# Reading the mutations of a minibinder against an N-acetyltransferase

The target was a RimJ/RimL family protein N-acetyltransferase from Ruegeria.

Target sequence: MIPDQFTTERLAVCHWQVEVSEAGRLSALTAELATVLTPAVLEPLPPSMQVEETPSGMTDWIAARKTESDVLLVRLRQNNQLIGLLILASEPEDQAAPAIHLGYLFAERAWGCGYATELVSGFIAACGTSRAIRFLAGVEHSNPASARVLQKSGFTRSSAHSTDDTDMYVCDIS

Starting binder sequence: SAASRFFPPEVRRDGKLLKVVKFAGEWYLAVASPDGDSDDPSTWPWRYFEVTQEEARELYDLLR

Predicted starting complex, target first:
Amino acid sequence: MIPDQFTTERLAVCHWQVEVSEAGRLSALTAELATVLTPAVLEPLPPSMQVEETPSGMTDWIAARKTESDVLLVRLRQNNQLIGLLILASEPEDQAAPAIHLGYLFAERAWGCGYATELVSGFIAACGTSRAIRFLAGVEHSNPASARVLQKSGFTRSSAHSTDDTDMYVCDIS
Amino acid sequence: SAASRFFPPEVRRDGKLLKVVKFAGEWYLAVASPDGDSDDPSTWPWRYFEVTQEEARELYDLLR
């Protein structure tokens, strides 16, 4: 079962449904996201995840993420500051356990604090074992820090889906 | 930082970007291509073609 909210030692994690549904809260969210989605955070992301430098760029970014994924806001429990996102997108199901792509990003101010491992490990623990689920995460070979985050969180590298420049990591929950 | 392929595959093929996405309970093949002389794929417009779930699975497997 995929949780729409959970907590860890330092993090409060919650699906952004309320924020993106209410106009006043959406406006507050766009301001918060501007502090997270800096050029350094955006640079390694695919073309569809870049923020255009237009008046509506952040609102368009949010709309695209609503369309294609489930997004959980990652906030510090101490002060409710937004510091990152957990992003989930399903593969089309045939009949077996669902396969879900998992990604995360953090504001530059939150780098180097162990939050990524805490987030991913906490999310896996919160899923429980009532339904079989496969999580997938791709890591470029140039990003050993993310590979270590996934390994510490119970993911293992799978050669079946890896490419010349990207390793696929898998975590099966049953 | 974020994993570069933690979303459904977004693949560049024949000068276009392709992906398979779910929206409002339906599956789509999404295609982005240049609409002028832009060489920055992040600015390309996306077009969406509704597909069945079975077609989405087949397309997804072909694209990854």
């Amino acid at each position: 079962m995929i949780p729409d909210q959970f907590t860890t030692e330092r993090l409060a994690v919650c699906h952004w449904q309320v924020e993106v549904s209410e106009a006043g809260r959406l406006s507050a969210l766009t301001a918060e996201l501007a502090t997270v989605l800096t050029p350094a955070v955006l640079e390694p992301l695919p073309p569809s995840m870049q923020v255009e430098e237009t008046p509506s760029g952040m609102t368009d970014w949010i709309a695209a993420r609503k369309t294609e994924s489930d997004v959980l806001l990652v906030r510090l429990r101490q002060n409710n500051q937004l510091i990152g996102l957990l992003i989930l997108a399903s593969e089309p199901e045939d009949q077996a356990a669902p396969a879900i792509h998992l990604g995360y990003l953090f504001a530059e101010r939150a780098w180097g604090c162990g939050y990524a491992t805490e987030l991913v490990s906490g999310f896996i623990a919160a899923c429980g074992t009532s339904r079989a689920i496969r999580f997938l995460a791709g890591v470029e070979h140039s990003n050993p820090a993310s590979a270590r985050v996934l390994q510490k969180s119970g993911f293992t590298r799978s050669s079946a889906h890896s490419t010349d420049d990207t390793d696929m990591y898998v975590c099966d929950i049953s | 930082s974020a994993a570069s392929r933690f979303f459904p595959p977004e693949v560049r093929r024949d000068g276009k970007l392709l992906k398979v996405v779910k929206f409002a309970g339906e599956w789509y093949l999404a295609v982005a291509s240049p609409d002028g002389d832009s060489d920055d794929p992040s600015t390309w417009p996306w077009r969406y073609f509704e597909v069945t779930q079975e077609e989405a699975r087949e397309l997804y497997d072909l694209l990854r």

All structures and effects on binding described here were computational predictions, not measurements.

## Design 1: P41W/A56F

In the starting binder, the first incumbent, loop residue P41 rested on target P47 and helix residue A56 on target P92. Modelling P41W/A56F gave impaired binding to the target. The variant had no reliable bound structure. Large rings may have crowded these prolines, but neither mutation was tested alone.

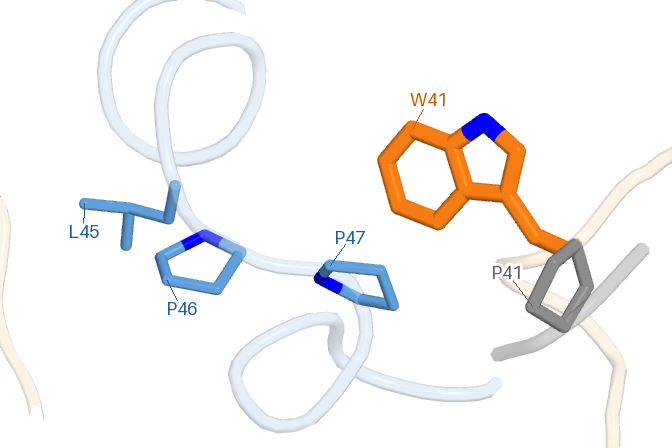
P41W beside target L45, P46 and P47, with the old side chain gray, the new one orange and target residues blue. The close-ups each come from a single predicted structure, whose polar contacts are dashed; only those that persist from model to model count as bonds in the text.

## Design 2: K16D/R57E

Binder K16, on a strand, had no consistent partner, while helical R57 formed a salt bridge with target E91 and contacted P92 and D94. K16D/R57E was predicted to leave the binder less able to bind. Its placement became uncertain, possibly because target E91 and D94 repelled the new glutamate, although K16D may have contributed.

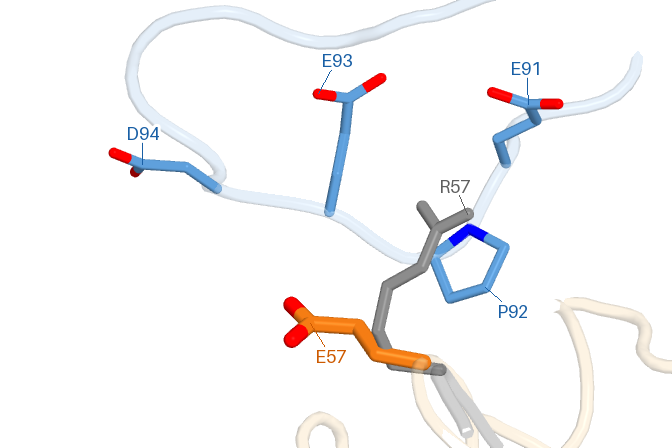
R57E beside target E91, P92, E93 and D94.

## Design 3: F6T/L17Q

Binder loop residue F6 nestled among target L45, M49, I87, L102 and G103, and strand residue L17 touched target P47. Compared with the incumbent, F6T/L17Q showed a loss of predicted affinity. No dependable complex emerged. Both mutations put polar groups against nonpolar surfaces, a plausible cause.

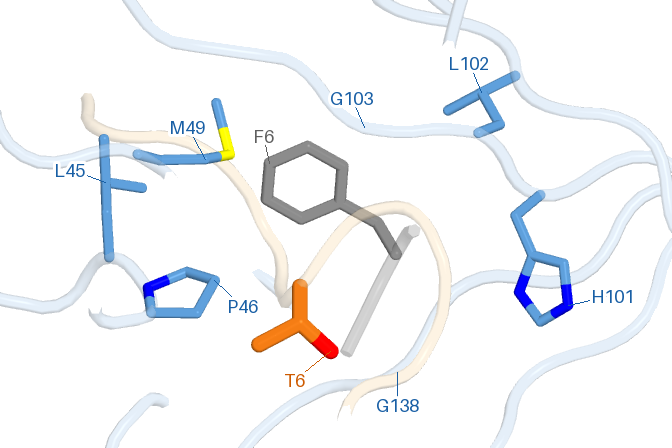
F6T, overlaid on the earlier pose, near target L45, M49, L102 and G103.

## Design 4: K19R

Binder strand residue K19 formed a salt bridge with target E68. The K19R variant was modelled to bind about as tightly as the incumbent and was not kept. Arginine preserved the bridge and hydrogen-bonded to target S48, but approached the positive target R65, which may have cancelled any benefit.

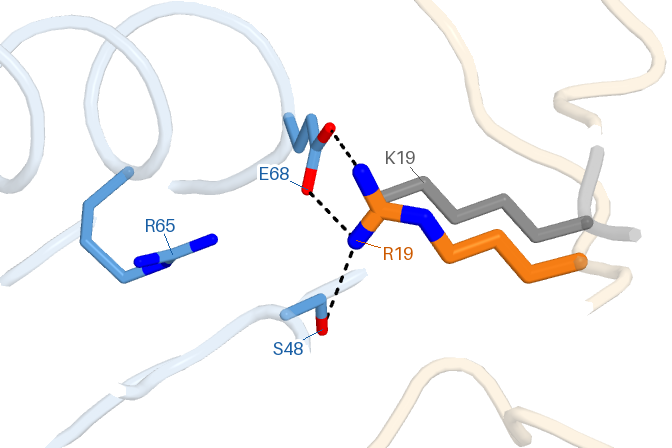
K19R with target S48, R65 and E68.

## Design 5: A3V

A3, in the binder's N-terminal loop, only grazed target Y104. The prediction for A3V was essentially unaltered binding, so alanine stayed. Valine touched target P44 and L105, and its backbone hydrogen-bonded to target N143 and S146. These added contacts were apparently insufficient to improve the interface.

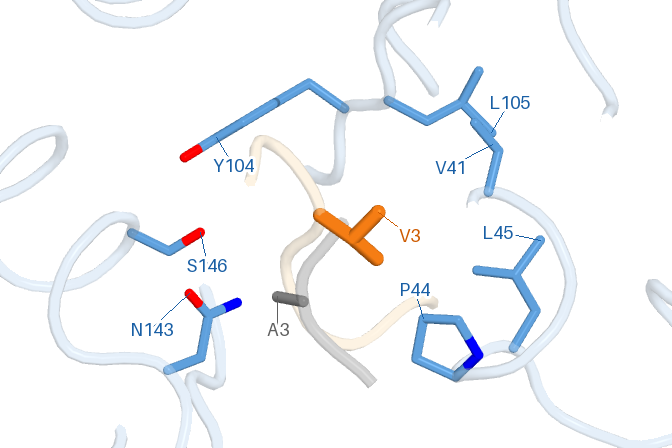
A3V near target P44, L105, N143 and S146, with the old binder overlaid on the new pose.

## Design 6: R5F/W27R

Binder loop residue R5 brushed target G138 and T166, while strand residue W27 lay against target E91 and P92. R5F/W27R was expected to leave the binder less able to bind. The variant could not be placed with confidence. Losing the broad tryptophan surface may have hurt, but the two effects were not separated.

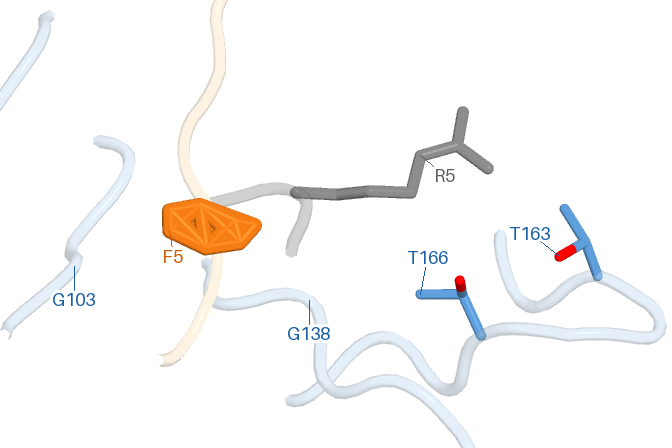
R5F with target G103, G138, T163 and T166.

## Design 7: Y60F

Y60, on the binder's helix, hydrogen-bonded to target E91 and H101 and leaned on E91 and P92. Relative to the incumbent, Y60F showed no clear change in computed affinity and was set aside. Phenylalanine kept the packing without the hydrogen bonds, suggesting that the hydroxyl contributed little overall.

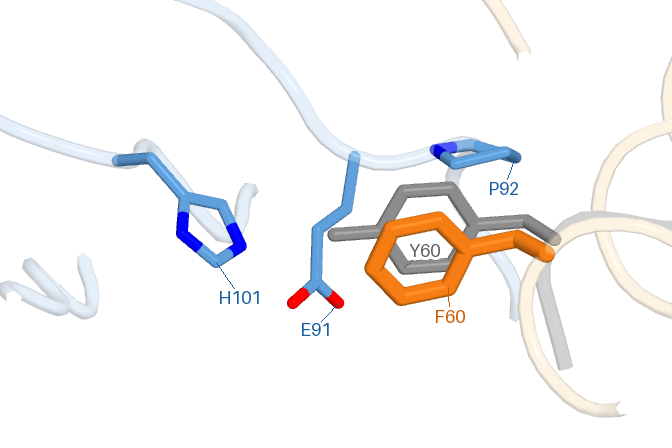
Y60F with target E91, P92 and H101.

## Design 8: F7Y

Binder loop residue F7 touched target M49. The F7Y variant was predicted to bind about as tightly as the incumbent, still the starting sequence. Tyrosine lay against target H101 instead, and binder S1 reached target W111, perhaps an even trade.

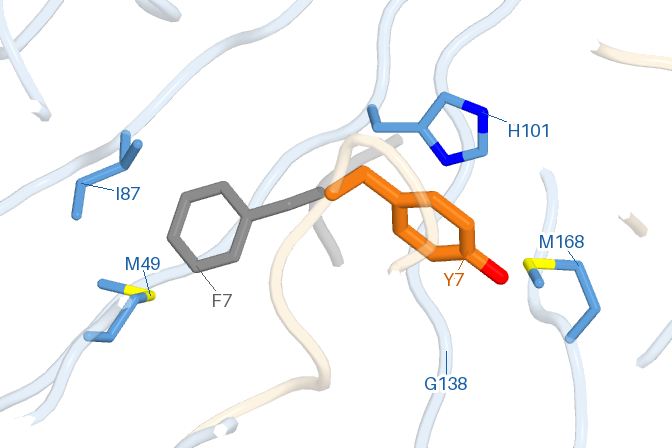
F7Y near target M49, I87 and H101.

## Design 9: A3R

Binder A3, with its marginal contact to target Y104, became arginine. Modelling A3R gave improved binding, and this design became the incumbent. R3 touched target P44 and L105, made a backbone hydrogen bond to S146 and formed a salt bridge with E140. Binder R5 also paired with target D165, and binder F7 met target A89 and E91. Since valine had made similar nonpolar contacts without benefit, the new charge pairs were a likely source of the gain.

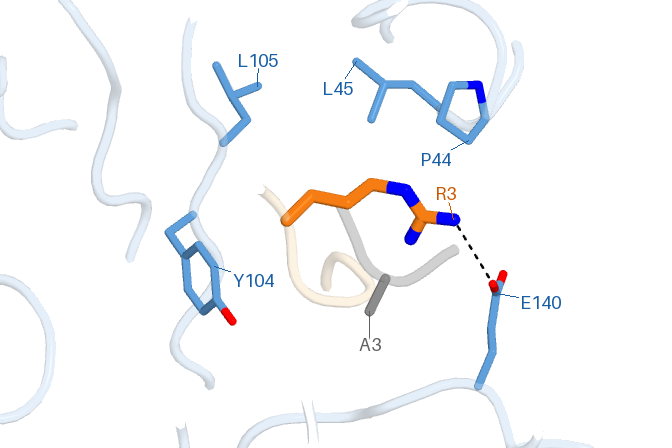
A3R near target P44, L105 and E140, with the old binder overlaid on the new pose.

## Design 10: Y60L

In the new incumbent, binder Y60 hydrogen-bonded to target E91 and rested on E91 and P92. Y60L was predicted to leave the binder better able to bind, and was carried forward with A3R. Leucine retained only target P92, and binder R57 lost its bridge to target E91. However, binder R5 gained target V139 and E140, and binder Q53 gained target P92. The smaller side chain may have let the binder settle more favorably.

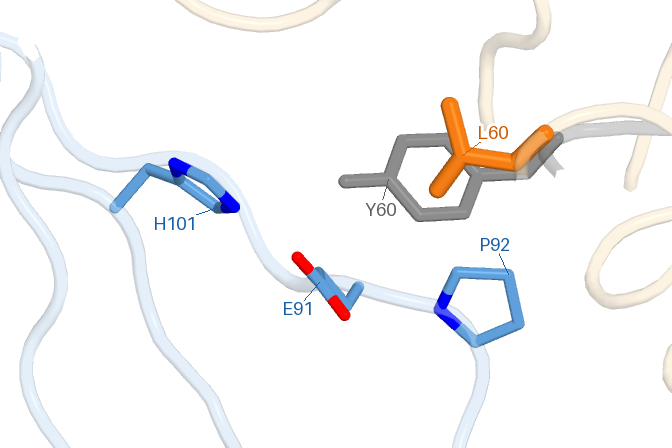
Y60L with target E91, P92 and H101.

## Design 11: F7Y

Binder F7 now lay against target A89, E91 and H101. Compared with the A3R/Y60L incumbent, the binder carrying F7Y showed a loss of predicted affinity. Tyrosine touched the same residues, so the contacts did not explain why a previously neutral mutation was costly in this background.

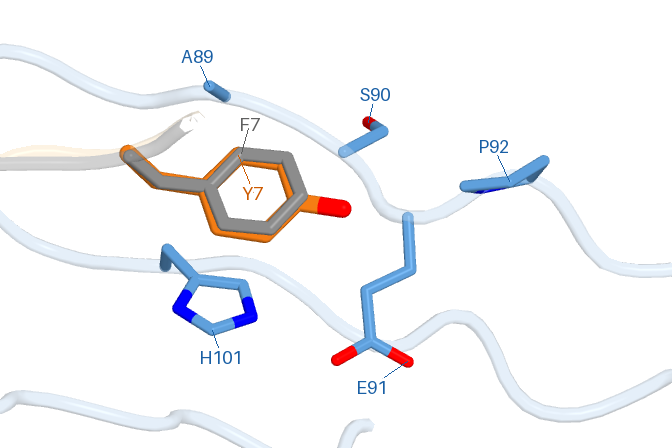
F7Y near target A89, E91 and H101.

## Design 12: K22N/Y48K

On the binder's strands, K22 skimmed target T67 and E68, and Y48 skimmed target E68. The K22N/Y48K variant was computed to bind about as tightly as the incumbent and was not adopted. N22 remained marginal and K48 found no regular partner, consistent with both positions being peripheral.

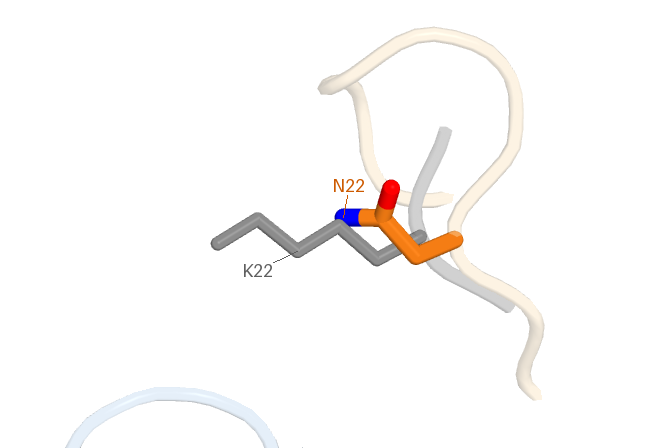
K22N, with no target residue close enough to be drawn.

## Design 13: R3A

R3A reverted the binder arginine, which contacted target P44, E140 and S146. The prediction was impaired binding, so R3 stayed. Alanine merely brushed target N143 and S146. Binder R5 lost target V139 and binder F6 lost target L45 and L105, while contacts formed elsewhere with target S90 and E68. The arginine therefore seemed to help seat the surrounding loop.

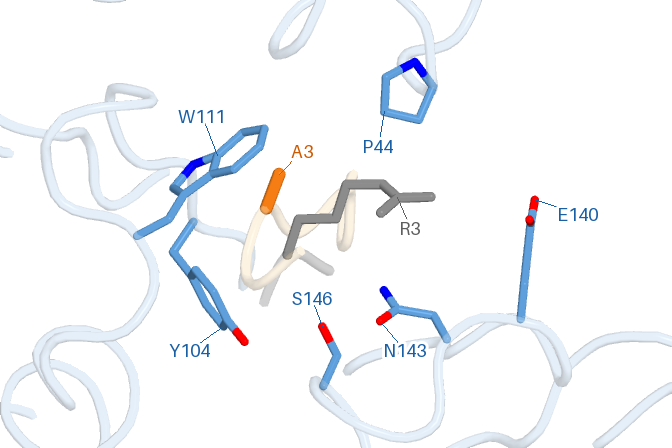
R3A near target P44, E140, N143 and S146.

## Design 14: S4T/F23I

Binder loop residue S4 touched target Y104 and hydrogen-bonded to its backbone, while strand residue F23 rested on target T67. S4T/F23I was expected to leave the binder better able to bind, and both mutations joined the incumbent.

Each new residue kept its predecessor's contacts. Binder R3 gained a backbone hydrogen bond to target N143, although some packing against target V139, A89 and E93 disappeared. The β-branched side chains may have steadied the local backbone, but neither could be credited individually.

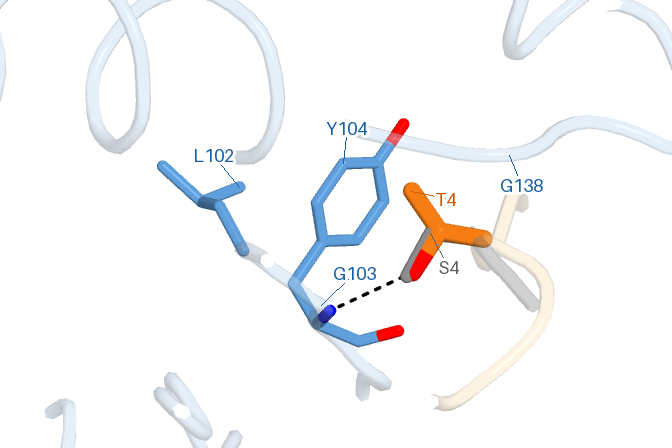
S4T with target L102, G103, Y104 and G138.

## Design 15: E10W

Binder strand residue E10 touched target P46 and hydrogen-bonded to both the backbone and side chain of target S48. Against the incumbent, E10W showed a large loss of predicted affinity. No trustworthy bound arrangement was found. Tryptophan could not replace the carboxylate as a hydrogen-bond acceptor and was probably too bulky here.

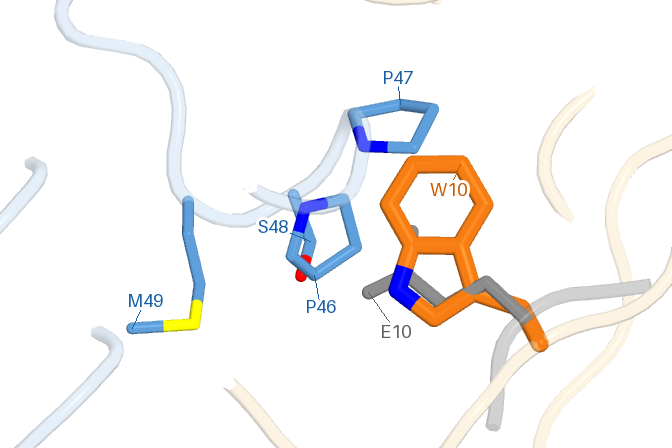
E10W, overlaid on the earlier pose, with target P46, P47, S48 and M49.

## Design 16: F6S/I23L

Binder F6 sat among target L45, M49, I87, G103, Y104 and L105, and binder I23 touched target T67. The F6S/I23L variant was modelled to bind far less tightly than the incumbent.

Serine only hydrogen-bonded to the backbone of target L102, and binder F7 moved onto target L45 and M49. Binder R3 lost its bridge to target E140, and binder T4 lost a hydrogen bond to target Y104. Because binder L23 kept target T67 and added E68, the missing F6 ring was the likelier cause, though this was not isolated.

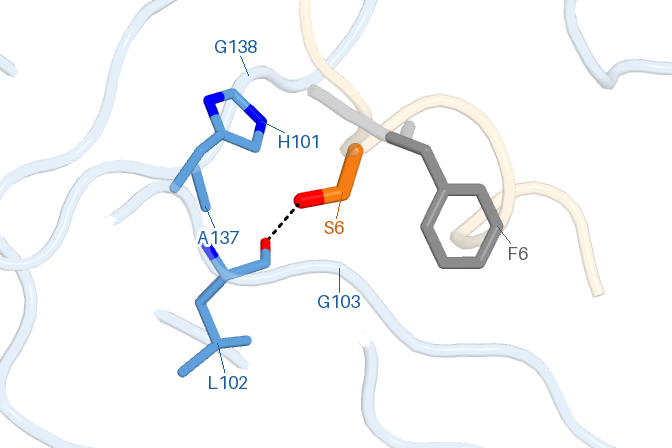
F6S near target H101, L102 and G103, with the old binder overlaid on the new pose.

## Design 17: S1M

The binder's terminal S1 scarcely reached target W111. Modelling S1M gave essentially unaltered binding, and serine stayed. The methionine's backbone hydrogen-bonded to target N143 and S146, interactions that need no particular side chain. Binder F7 regained target A89 while binder R5 lost packing against target T166, perhaps balancing out.

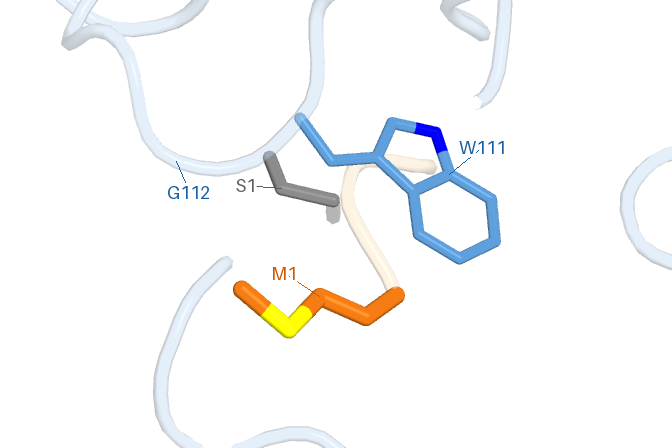
S1M with target W111 and G112.

## Design 18: T4Y

Binder T4 lay against target Y104 and hydrogen-bonded to its backbone through both main chain and side chain. T4Y was predicted to leave the binder less able to bind. Tyrosine instead contacted target P44, L45, L105 and S146, while binder R3 lost target P44, L105 and E140. With binder A2 now on target Y104, the large ring appeared to have pushed the loop out of register.

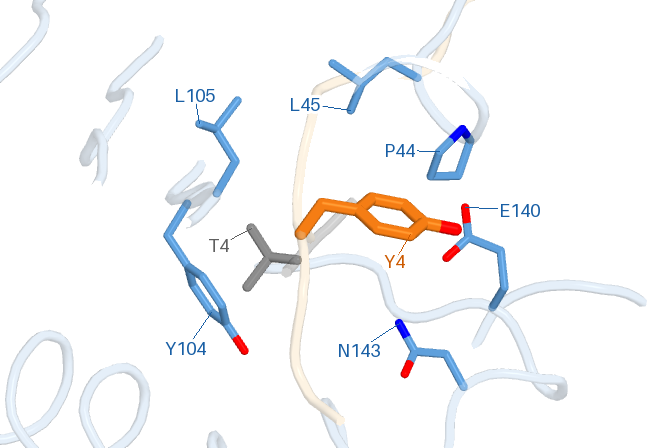
T4Y near target P44, L45, Y104 and L105, with the old binder overlaid on the new pose.

## What the target wants from a binder

The best variant was design 14, carrying A3R/S4T/F23I/Y60L. It was predicted to bind far better than the starting sequence, with a confidently modelled interface.

Final binder sequence: SARTRFFPPEVRRDGKLLKVVKIAGEWYLAVASPDGDSDDPSTWPWRYFEVTQEEARELLDLLR

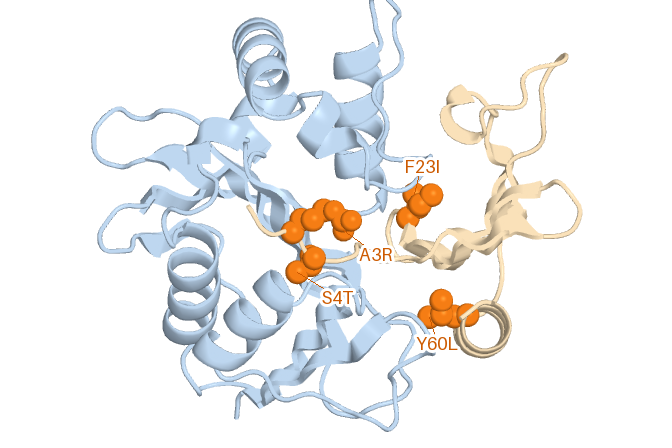
The final complex, with the target pale blue, the binder pale orange and side chains that differ from the start as orange spheres.

The predictions favored a closely fitted N-terminal loop on the binder. Position 3 suited an arginine reaching target E140, and position 4 a small hydroxyl-bearing residue bonded to the backbone of target Y104. Binder R5 paired with target D165, while F6 supplied a hydrophobic ring against target L45, M49, I87 and L105. At position 7, phenylalanine was preferred to tyrosine once A3R/Y60L was present.

Beyond that loop, the predictions favored binder E10 as a hydrogen-bond acceptor for target S48, and leucine over tyrosine at position 60 against target P92. They also supported keeping binder L17 and P41 on target P47, and binder W27, A56 and R57 around target P92. The evidence for these residues, as for R5 and F6, came only from paired mutations.

The predictions argued against bulky aromatics at binder positions 4 and 10 and, more tentatively, against small polar residues at 6 or an acid at 57. Extra contacts alone did not reliably raise predicted affinity.